User: The lone tryptophan of an ANTAR domain-containing protein from an unclassified Streptomyces lies in a site covered by a 71-residue minibinder.

The target is: MQPDACEPQSAPDATEASEAQAALETEIARLRDSMGARAGIDQAVGVILTMGRMTPAEAWDVLREVSMRTDVTVRQVARQLVEYARSGELPRPVRDELERQVMRRGPDGR

The starting binder is: MSEEEKREAMRKRIEAKIERVLRELARLEREIEEAVEAGKSEEEIRRLIRKYGRAQDRLYYLYGLEFIVSN

Co-folded model of the target and the binder:
Amino acid sequence: MQPDACEPQSAPDATEASEAQAALETEIARLRDSMGARAGIDQAVGVILTMGRMTPAEAWDVLREVSMRTDVTVRQVARQLVEYARSGELPRPVRDELERQVMRRGPDGR
Amino acid sequence: MSEEEKREAMRKRIEAKIERVLRELARLEREIEEAVEAGKSEEEIRRLIRKYGRAQDRLYYLYGLEFIVSN
Repeated sequence: MQPDACEPQSAPDATEASEAQAALETEIARLRDSMGARAGIDQAVGVILTMGRMTPAEAWDVLREVSMRTDVTVRQVARQLVEYARSGELPRPVRDELERQVMRRGPDGR
Repeated sequence: MSEEEKREAMRKRIEAKIERVLRELARLEREIEEAVEAGKSEEEIRRLIRKYGRAQDRLYYLYGLEFIVSN
């Protein structure tokens, strides 16, 4: 059992500054994770938003919904969409769900 | 000029714009990291993050244009 090392507590101002810095560092770490997957995901968002003429935020929502409903990771859905843009082929589970989600946002409505 | 040559010229222009935005995003990444290390205010860092988000939106629309031109 490791001992619970009690580190000296800093002044309240230093602790608050550390927490604010940690929150910013968490946000930056999340940004870096997004950047690491950028090439595929950014391209997939671009494809989706032109298929349904939607905003980038809505295209992200489509990507997440397709991922959740097909049980395929966002990164894998994005890879399939980039390949779809190049070859015209998309695995059936993702294609069916993508069409469903895009049709919900189509210019002709529901 | 043929229709194929016009499409290729537009594709190259879109590609050049994508490269410029990718370089802008890389610069903003460095600026954010430097601002964090320099201990700049939370407001300043969040302003850079918003600037990054707007550039990223431009990238999304440029990839969309690239897709349209390719089809």

How do they meet?

Reply: All structures and outcomes here are model predictions, untested by experiment. Binder Tyr60 hydrogen-bonds to that tryptophan, target Trp60, while binder Glu29 forms a salt bridge with target Arg38. Both binder helices rest on a hydrophobic strip of target Leu24, Ile28, Leu31 and Met35. Each round makes swaps in the parent, the best binder so far.

User: What happens with histidine in place of both Tyr63 and Phe67?

Reply: The pair is predicted to be deleterious. In the parent, Tyr63 meets target Asp42 and Gln43, and Phe67 meets target Val47 and Ala85. The variant has no reliable placement, perhaps because smaller, more polar rings cover these patches poorly.

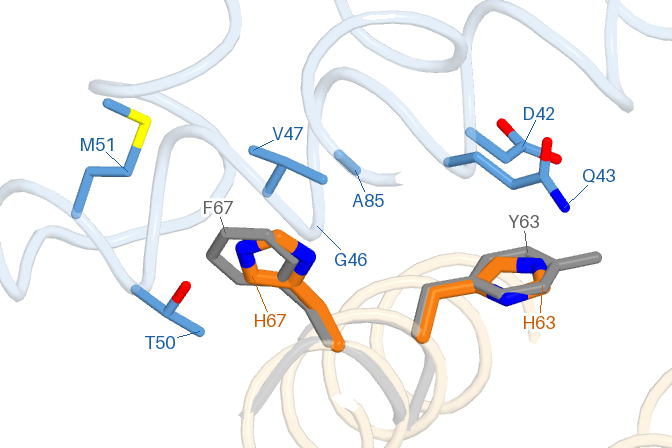
Histidines (orange) in place of Tyr63 and Phe67 (gray) are overlaid on the parent's pose near target Asp42, Gln43 and Val47 (blue). These views use one predicted model apiece and draw its polar contacts as dashes; the text counts only contacts that most of the models share.

User: And valine in place of Leu25, with leucine in place of Ile49?

Reply: This underperforms badly in silico. The original residues only graze target Arg38 and Glu27, respectively, so their contacts do not explain why the variant lacks a dependable pose.

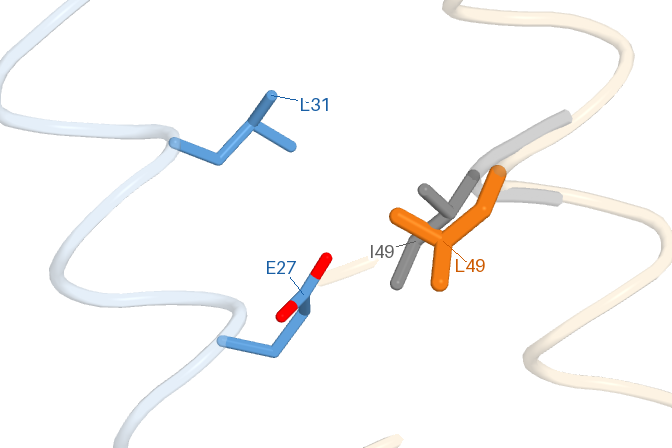
Leucine in place of Ile49 is overlaid near target Glu27 and Leu31.

User: What about glycine in place of Leu65 and leucine in place of Phe67?

Reply: The swaps are predicted to be deleterious, and docking becomes uncertain. Binder Leu65 has no lasting target contact, but glycine may loosen its helix, while leucine may fit target Val47 less well than the ring.

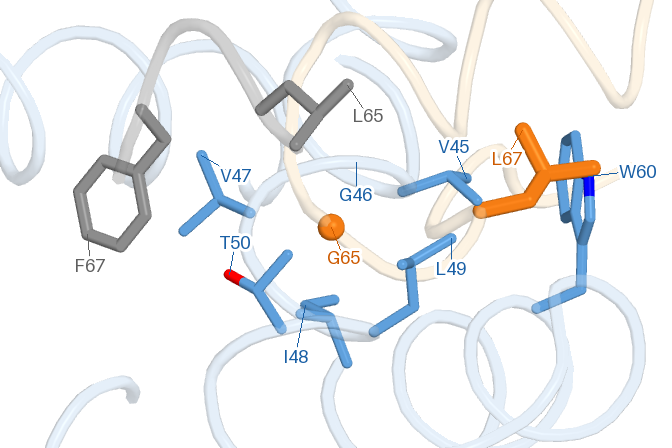
Glycine and leucine in place of Leu65 and Phe67 are overlaid near target Val47 and Thr50.

User: Isoleucine in place of Leu22, and histidine in place of Tyr60?

Reply: The variant underperforms in silico, with no clear pose. Binder Leu22 only brushes target Arg38, but Tyr60 lies against target Asp42, Val45, Pro56 and Trp60, a surface histidine may be too small to span.

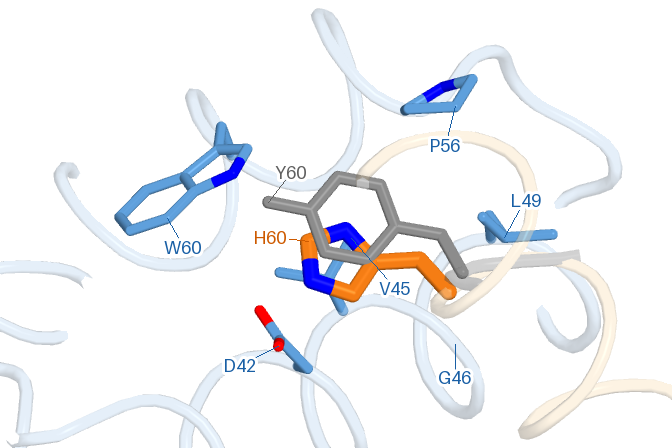
Histidine in place of Tyr60 is overlaid near target Val45 and Trp60.

User: Isoleucine in place of Leu25, with leucine in place of Phe67?

Reply: This is predicted to be deleterious, so the starting design remains the parent. No trustworthy pose emerges. Altered branching beside target Arg38 or loss of the ring against target Val47 could be responsible.

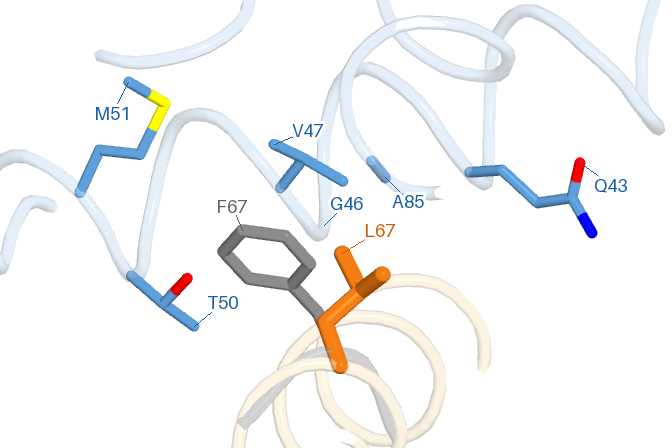
Leucine in place of Phe67 is overlaid near target Val47 and Ala85.

User: How about phenylalanine in place of Glu66 and histidine in place of Phe67?

Reply: This greatly outperforms the parent in silico and replaces it. The binder shifts, its Tyr60 leaving target Asp42 and Val45. Where Glu66 had no steady partner, Phe66 rests on target Ala57 and Glu58. His67 trades the old hydrophobic patch for target Asp61, Arg64 and Glu65, hydrogen-bonding to the aspartate, and binder Glu15 gains a hydrogen bond to target Thr55. His67 also appears in the unfavorable first round, so its value may depend on Phe66.

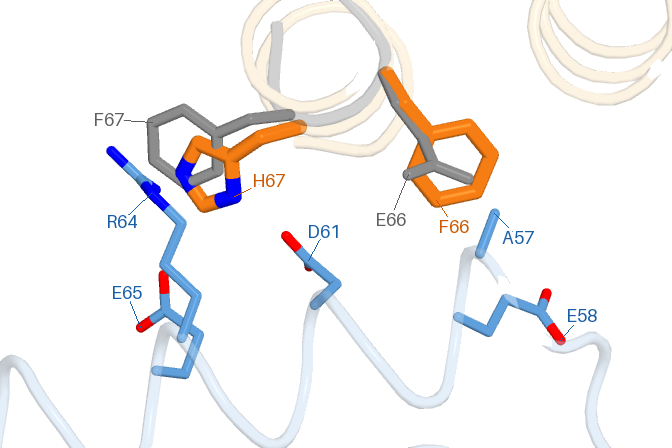
Phenylalanine and histidine in place of Glu66 and Phe67 appear near target Ala57 and Asp61, with the old binder overlaid on the new pose.

User: Alanine in place of Glu42, and histidine in place of Tyr63?

Reply: The pair is predicted to be beneficial and is carried forward. Both smaller residues keep their predecessors' partners, target Leu24 and Trp60 respectively. Binder Glu33 gains contact with target Met35, while His67 loses target Arg64. Alanine may suit a leucine neighbor better than a charged residue does, but neither swap is isolated.

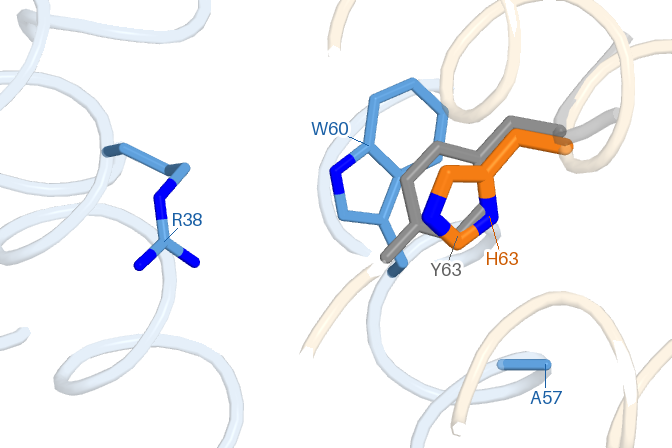
Histidine in place of Tyr63 appears with target Ala57 and Trp60.

User: What of aspartate in place of Glu33 and leucine in place of Arg46?

Reply: They are predicted to be strongly deleterious, leaving the pose unresolved. The parent's Glu33 and Arg46 form salt bridges with target Arg32 and Glu27. Aspartate may fall short, and leucine has no charge to offer.

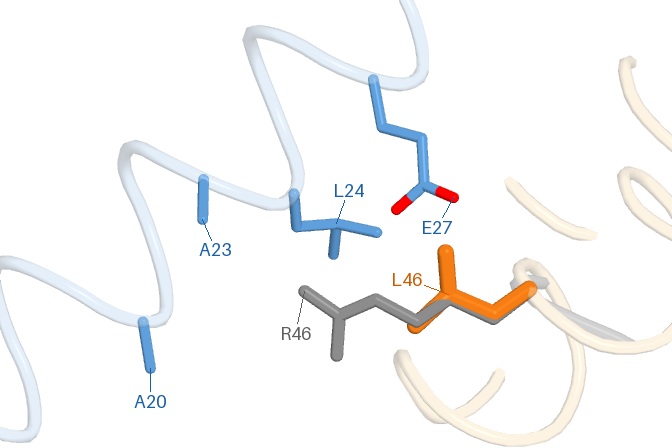
Leucine in place of Arg46 is overlaid near target Leu24 and Glu27.

User: Glutamine in place of Glu29, with isoleucine in place of His63?

Reply: This underperforms severely in silico and cannot be placed reliably. It removes both a charge paired with target Arg38 and a ring against target Trp60, and either loss could matter.

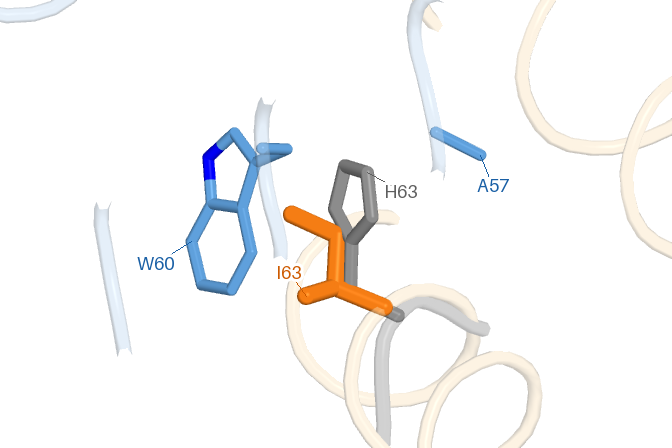
Isoleucine in place of His63 is overlaid near target Ala57 and Trp60.

User: And tryptophan in place of Glu15, plus glutamate in place of Ala26?

Reply: The predicted effect is highly deleterious, with no convincing pose. Binder Ala26 scarcely reaches target Arg38, whereas Glu15 hydrogen-bonds to target Thr55, an interaction a bulky indole probably cannot reproduce.

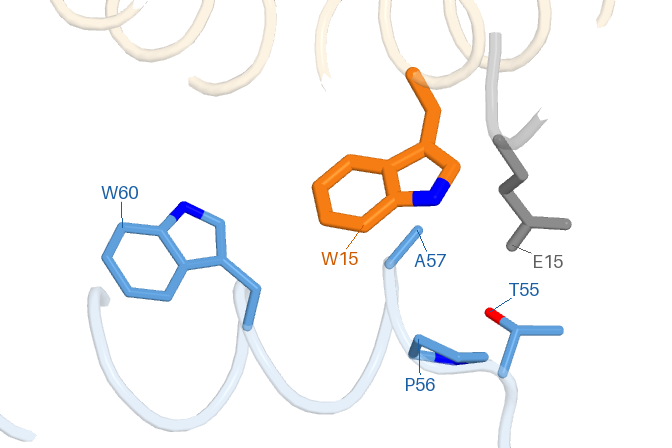
Tryptophan in place of Glu15 is shown with target Thr55 and Ala57.

User: Phenylalanine in place of Leu22, and serine in place of Leu25?

Reply: In silico, this underperforms by a wide margin, and its placement is uncertain. The parent's Leu25 leans on target Arg38, which Leu22 merely skims. Serine may withdraw that nonpolar support, or phenylalanine may crowd the site.

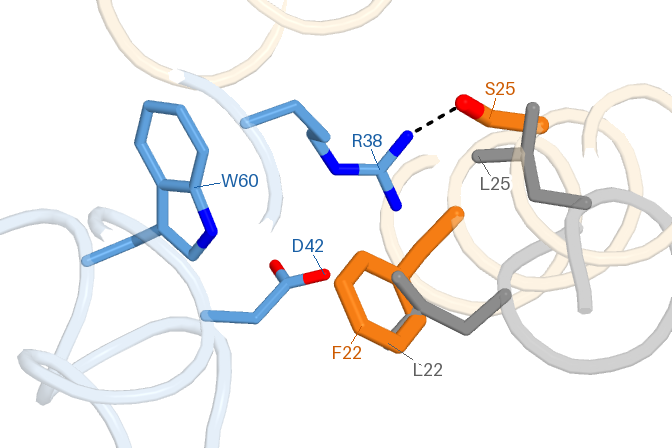
Phenylalanine and serine in place of Leu22 and Leu25 appear with target Arg38 and Trp60.

User: What does glutamine in place of both Val36 and His63 do?

Reply: It is predicted to be very deleterious, with no settled pose. Binder Val36 touches target Ile28, and His63 touches target Trp60. A flexible, polar amide is plausibly a poor match for either surface.

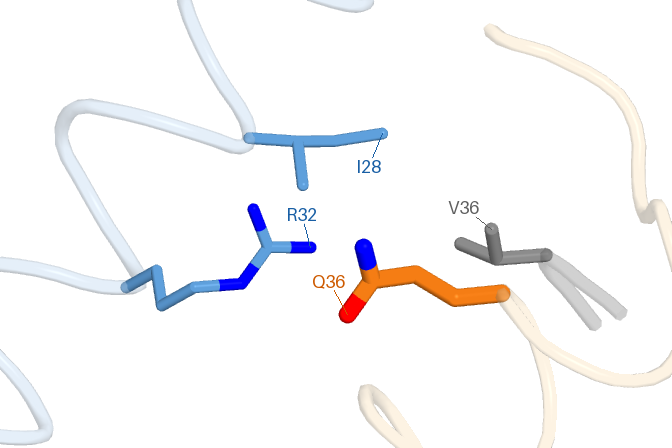
Glutamine in place of Val36 is shown with target Ile28 and Arg32.

User: Tyrosine in place of His63, with histidine in place of Phe66?

Reply: This underperforms heavily in silico. Tyr63 keeps target Trp60 and adds target Ala57, but His66 loses target Glu58. Binder Glu15 and Arg11 also sit near like charges, target Glu58 and Arg110. Lost packing and repulsion may both contribute.

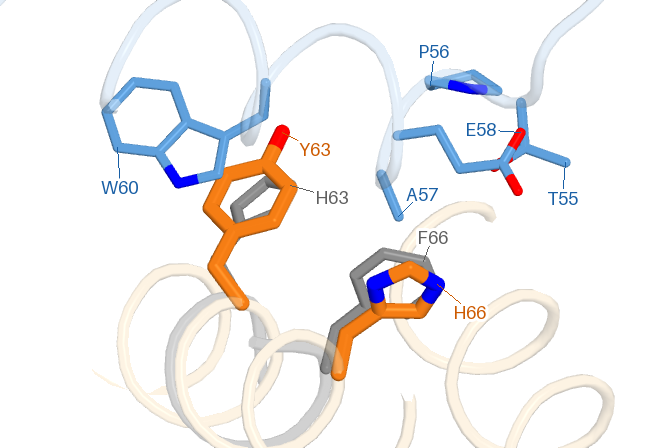
Tyrosine and histidine in place of His63 and Phe66 appear with target Ala57, Glu58 and Trp60.

User: Glutamine in place of Leu25, and glutamate in place of His67?

Reply: A strongly deleterious result is predicted, without a credible pose. Glutamate probably repels target Asp61, the histidine's hydrogen-bond partner, while glutamine makes the surface against target Arg38 more polar.

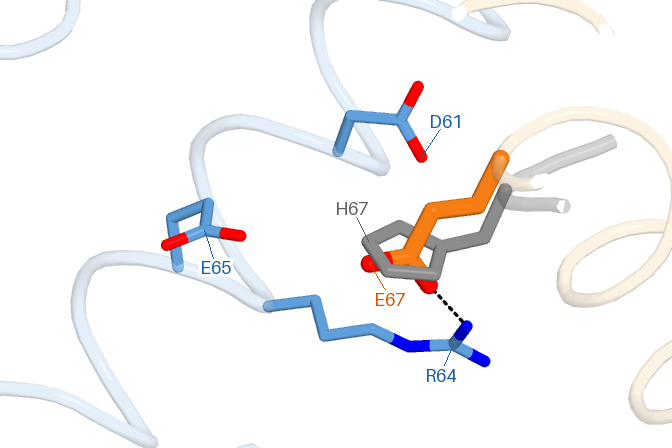
Glutamate in place of His67 is shown with target Asp61, Arg64 and Glu65.

User: How about serine in place of Arg46 and phenylalanine in place of Ile49?

Reply: The variant greatly underperforms in silico, and its docking is unclear. Serine cannot keep the salt bridge to target Glu27, and phenylalanine may be too bulky where isoleucine fits against target Glu27 and Leu31.

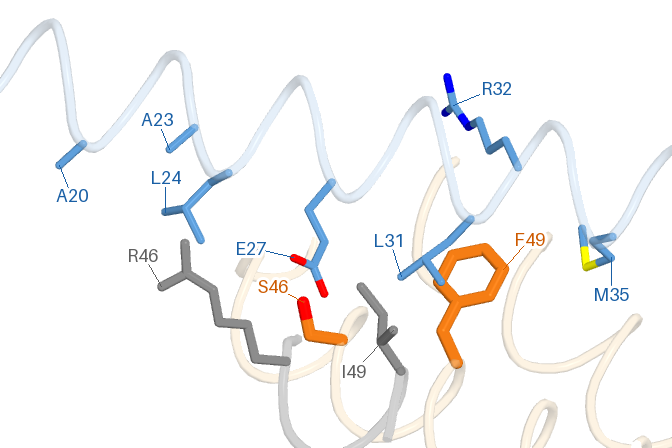
Serine and phenylalanine in place of Arg46 and Ile49 appear with target Glu27 and Leu31.

User: Arginine in place of Gln56, with isoleucine in place of Phe66?

Reply: Together they are predicted to be highly deleterious. The glutamine's hydrogen bond to target Ser34 gives way to a glancing contact. Ile66 keeps target Ala57 but loses target Glu58, as His66 does, suggesting that the larger ring covers this spot better.

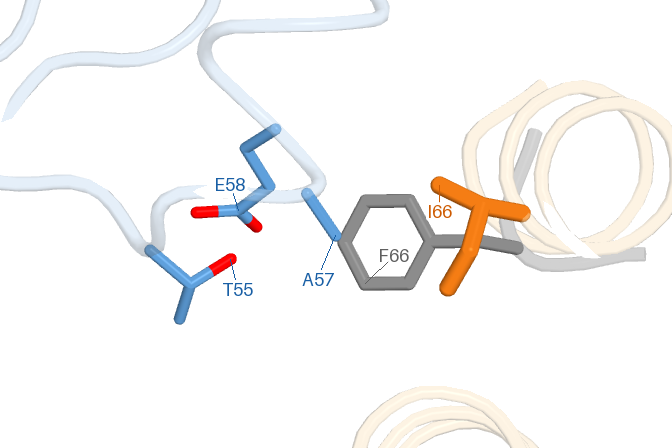
Isoleucine in place of Phe66 is shown with target Ala57 and Glu58.

User: Aspartate in place of Ala26, and valine in place of Ile32?

Reply: This outperforms in silico and becomes the parent. Asp26 forms a salt bridge with target Arg38, which alanine hardly reached. Val32 retains the contact with target Leu31, while binder Ile49 moves from that leucine to target Ile28. The added charge pair is a plausible cause, though valine may contribute, and glutamate at position 26 fares poorly alongside Trp15.

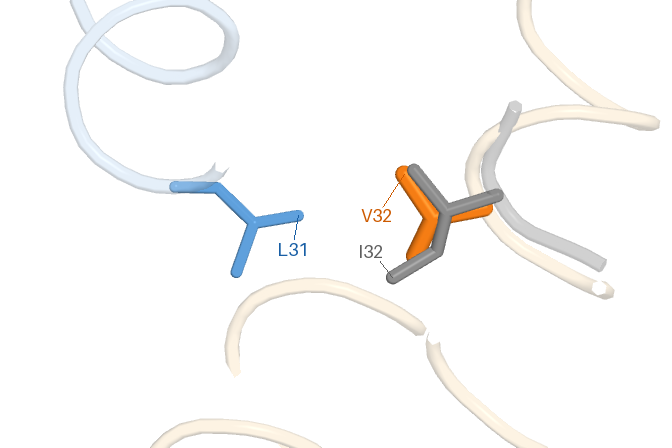
Valine in place of Ile32 is shown with target Leu31.

User: And lysine in place of Arg11, with glutamate in place of Lys51?

Reply: The round is predicted to be neutral, so the parent stays. Lys11 gains a salt bridge to target Glu58 where arginine had no stable contact, yet brings no evident net benefit. Binder position 51 has no persistent target partner either way.

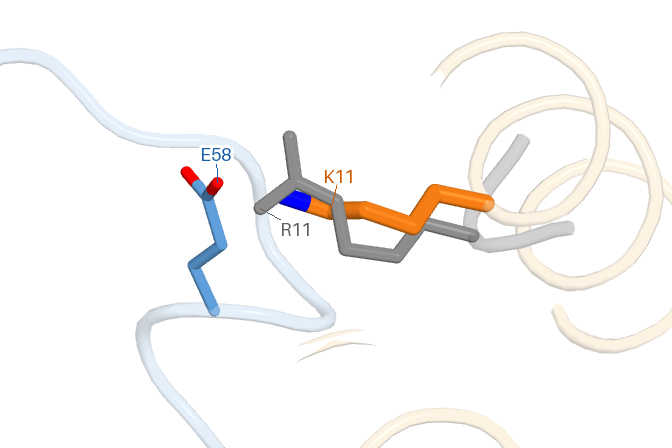
Lysine in place of Arg11 is shown with target Glu58.

User: Which design comes out best?

Reply: The one carrying Asp26, Val32, Ala42, His63, Phe66 and His67 far outperforms the start in silico, with a confidently predicted interface.

Its sequence is: MSEEEKREAMRKRIEAKIERVLRELDRLEREVEEAVEAGKSAEEIRRLIRKYGRAQDRLYYLHGLFHIVSN

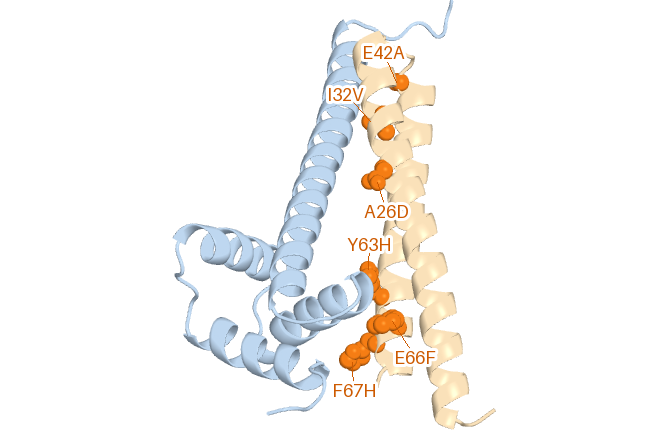
The final complex has the target in pale blue, the binder in pale orange and the changed side chains as orange spheres.

User: What does this target want from a binder?

Reply: The predictions favor nonpolar packing from binder Val32, Val36, Ala42, Ile45, Ile49 and Tyr52 along the target's strip from Leu24 to Met35. Complementary charges flank it: binder Asp26 and Glu29, beside Leu25, for target Arg38; Glu33 for target Arg32; and Arg46 for target Glu27.

They also favor rings at binder positions 60 and 63 against target Trp60, and Phe66 over target Ala57 and Glu58. Binder Glu15, Gln56 and His67 supply hydrogen bonds to target Thr55, Ser34 and the Asp61–Glu65 pair, respectively.

Because swaps come in pairs, individual preferences remain inferences. The predictions disfavor breaking those salt bridges, making binder positions 25 or 36 polar, shrinking Phe66, or placing an acid opposite target Asp61.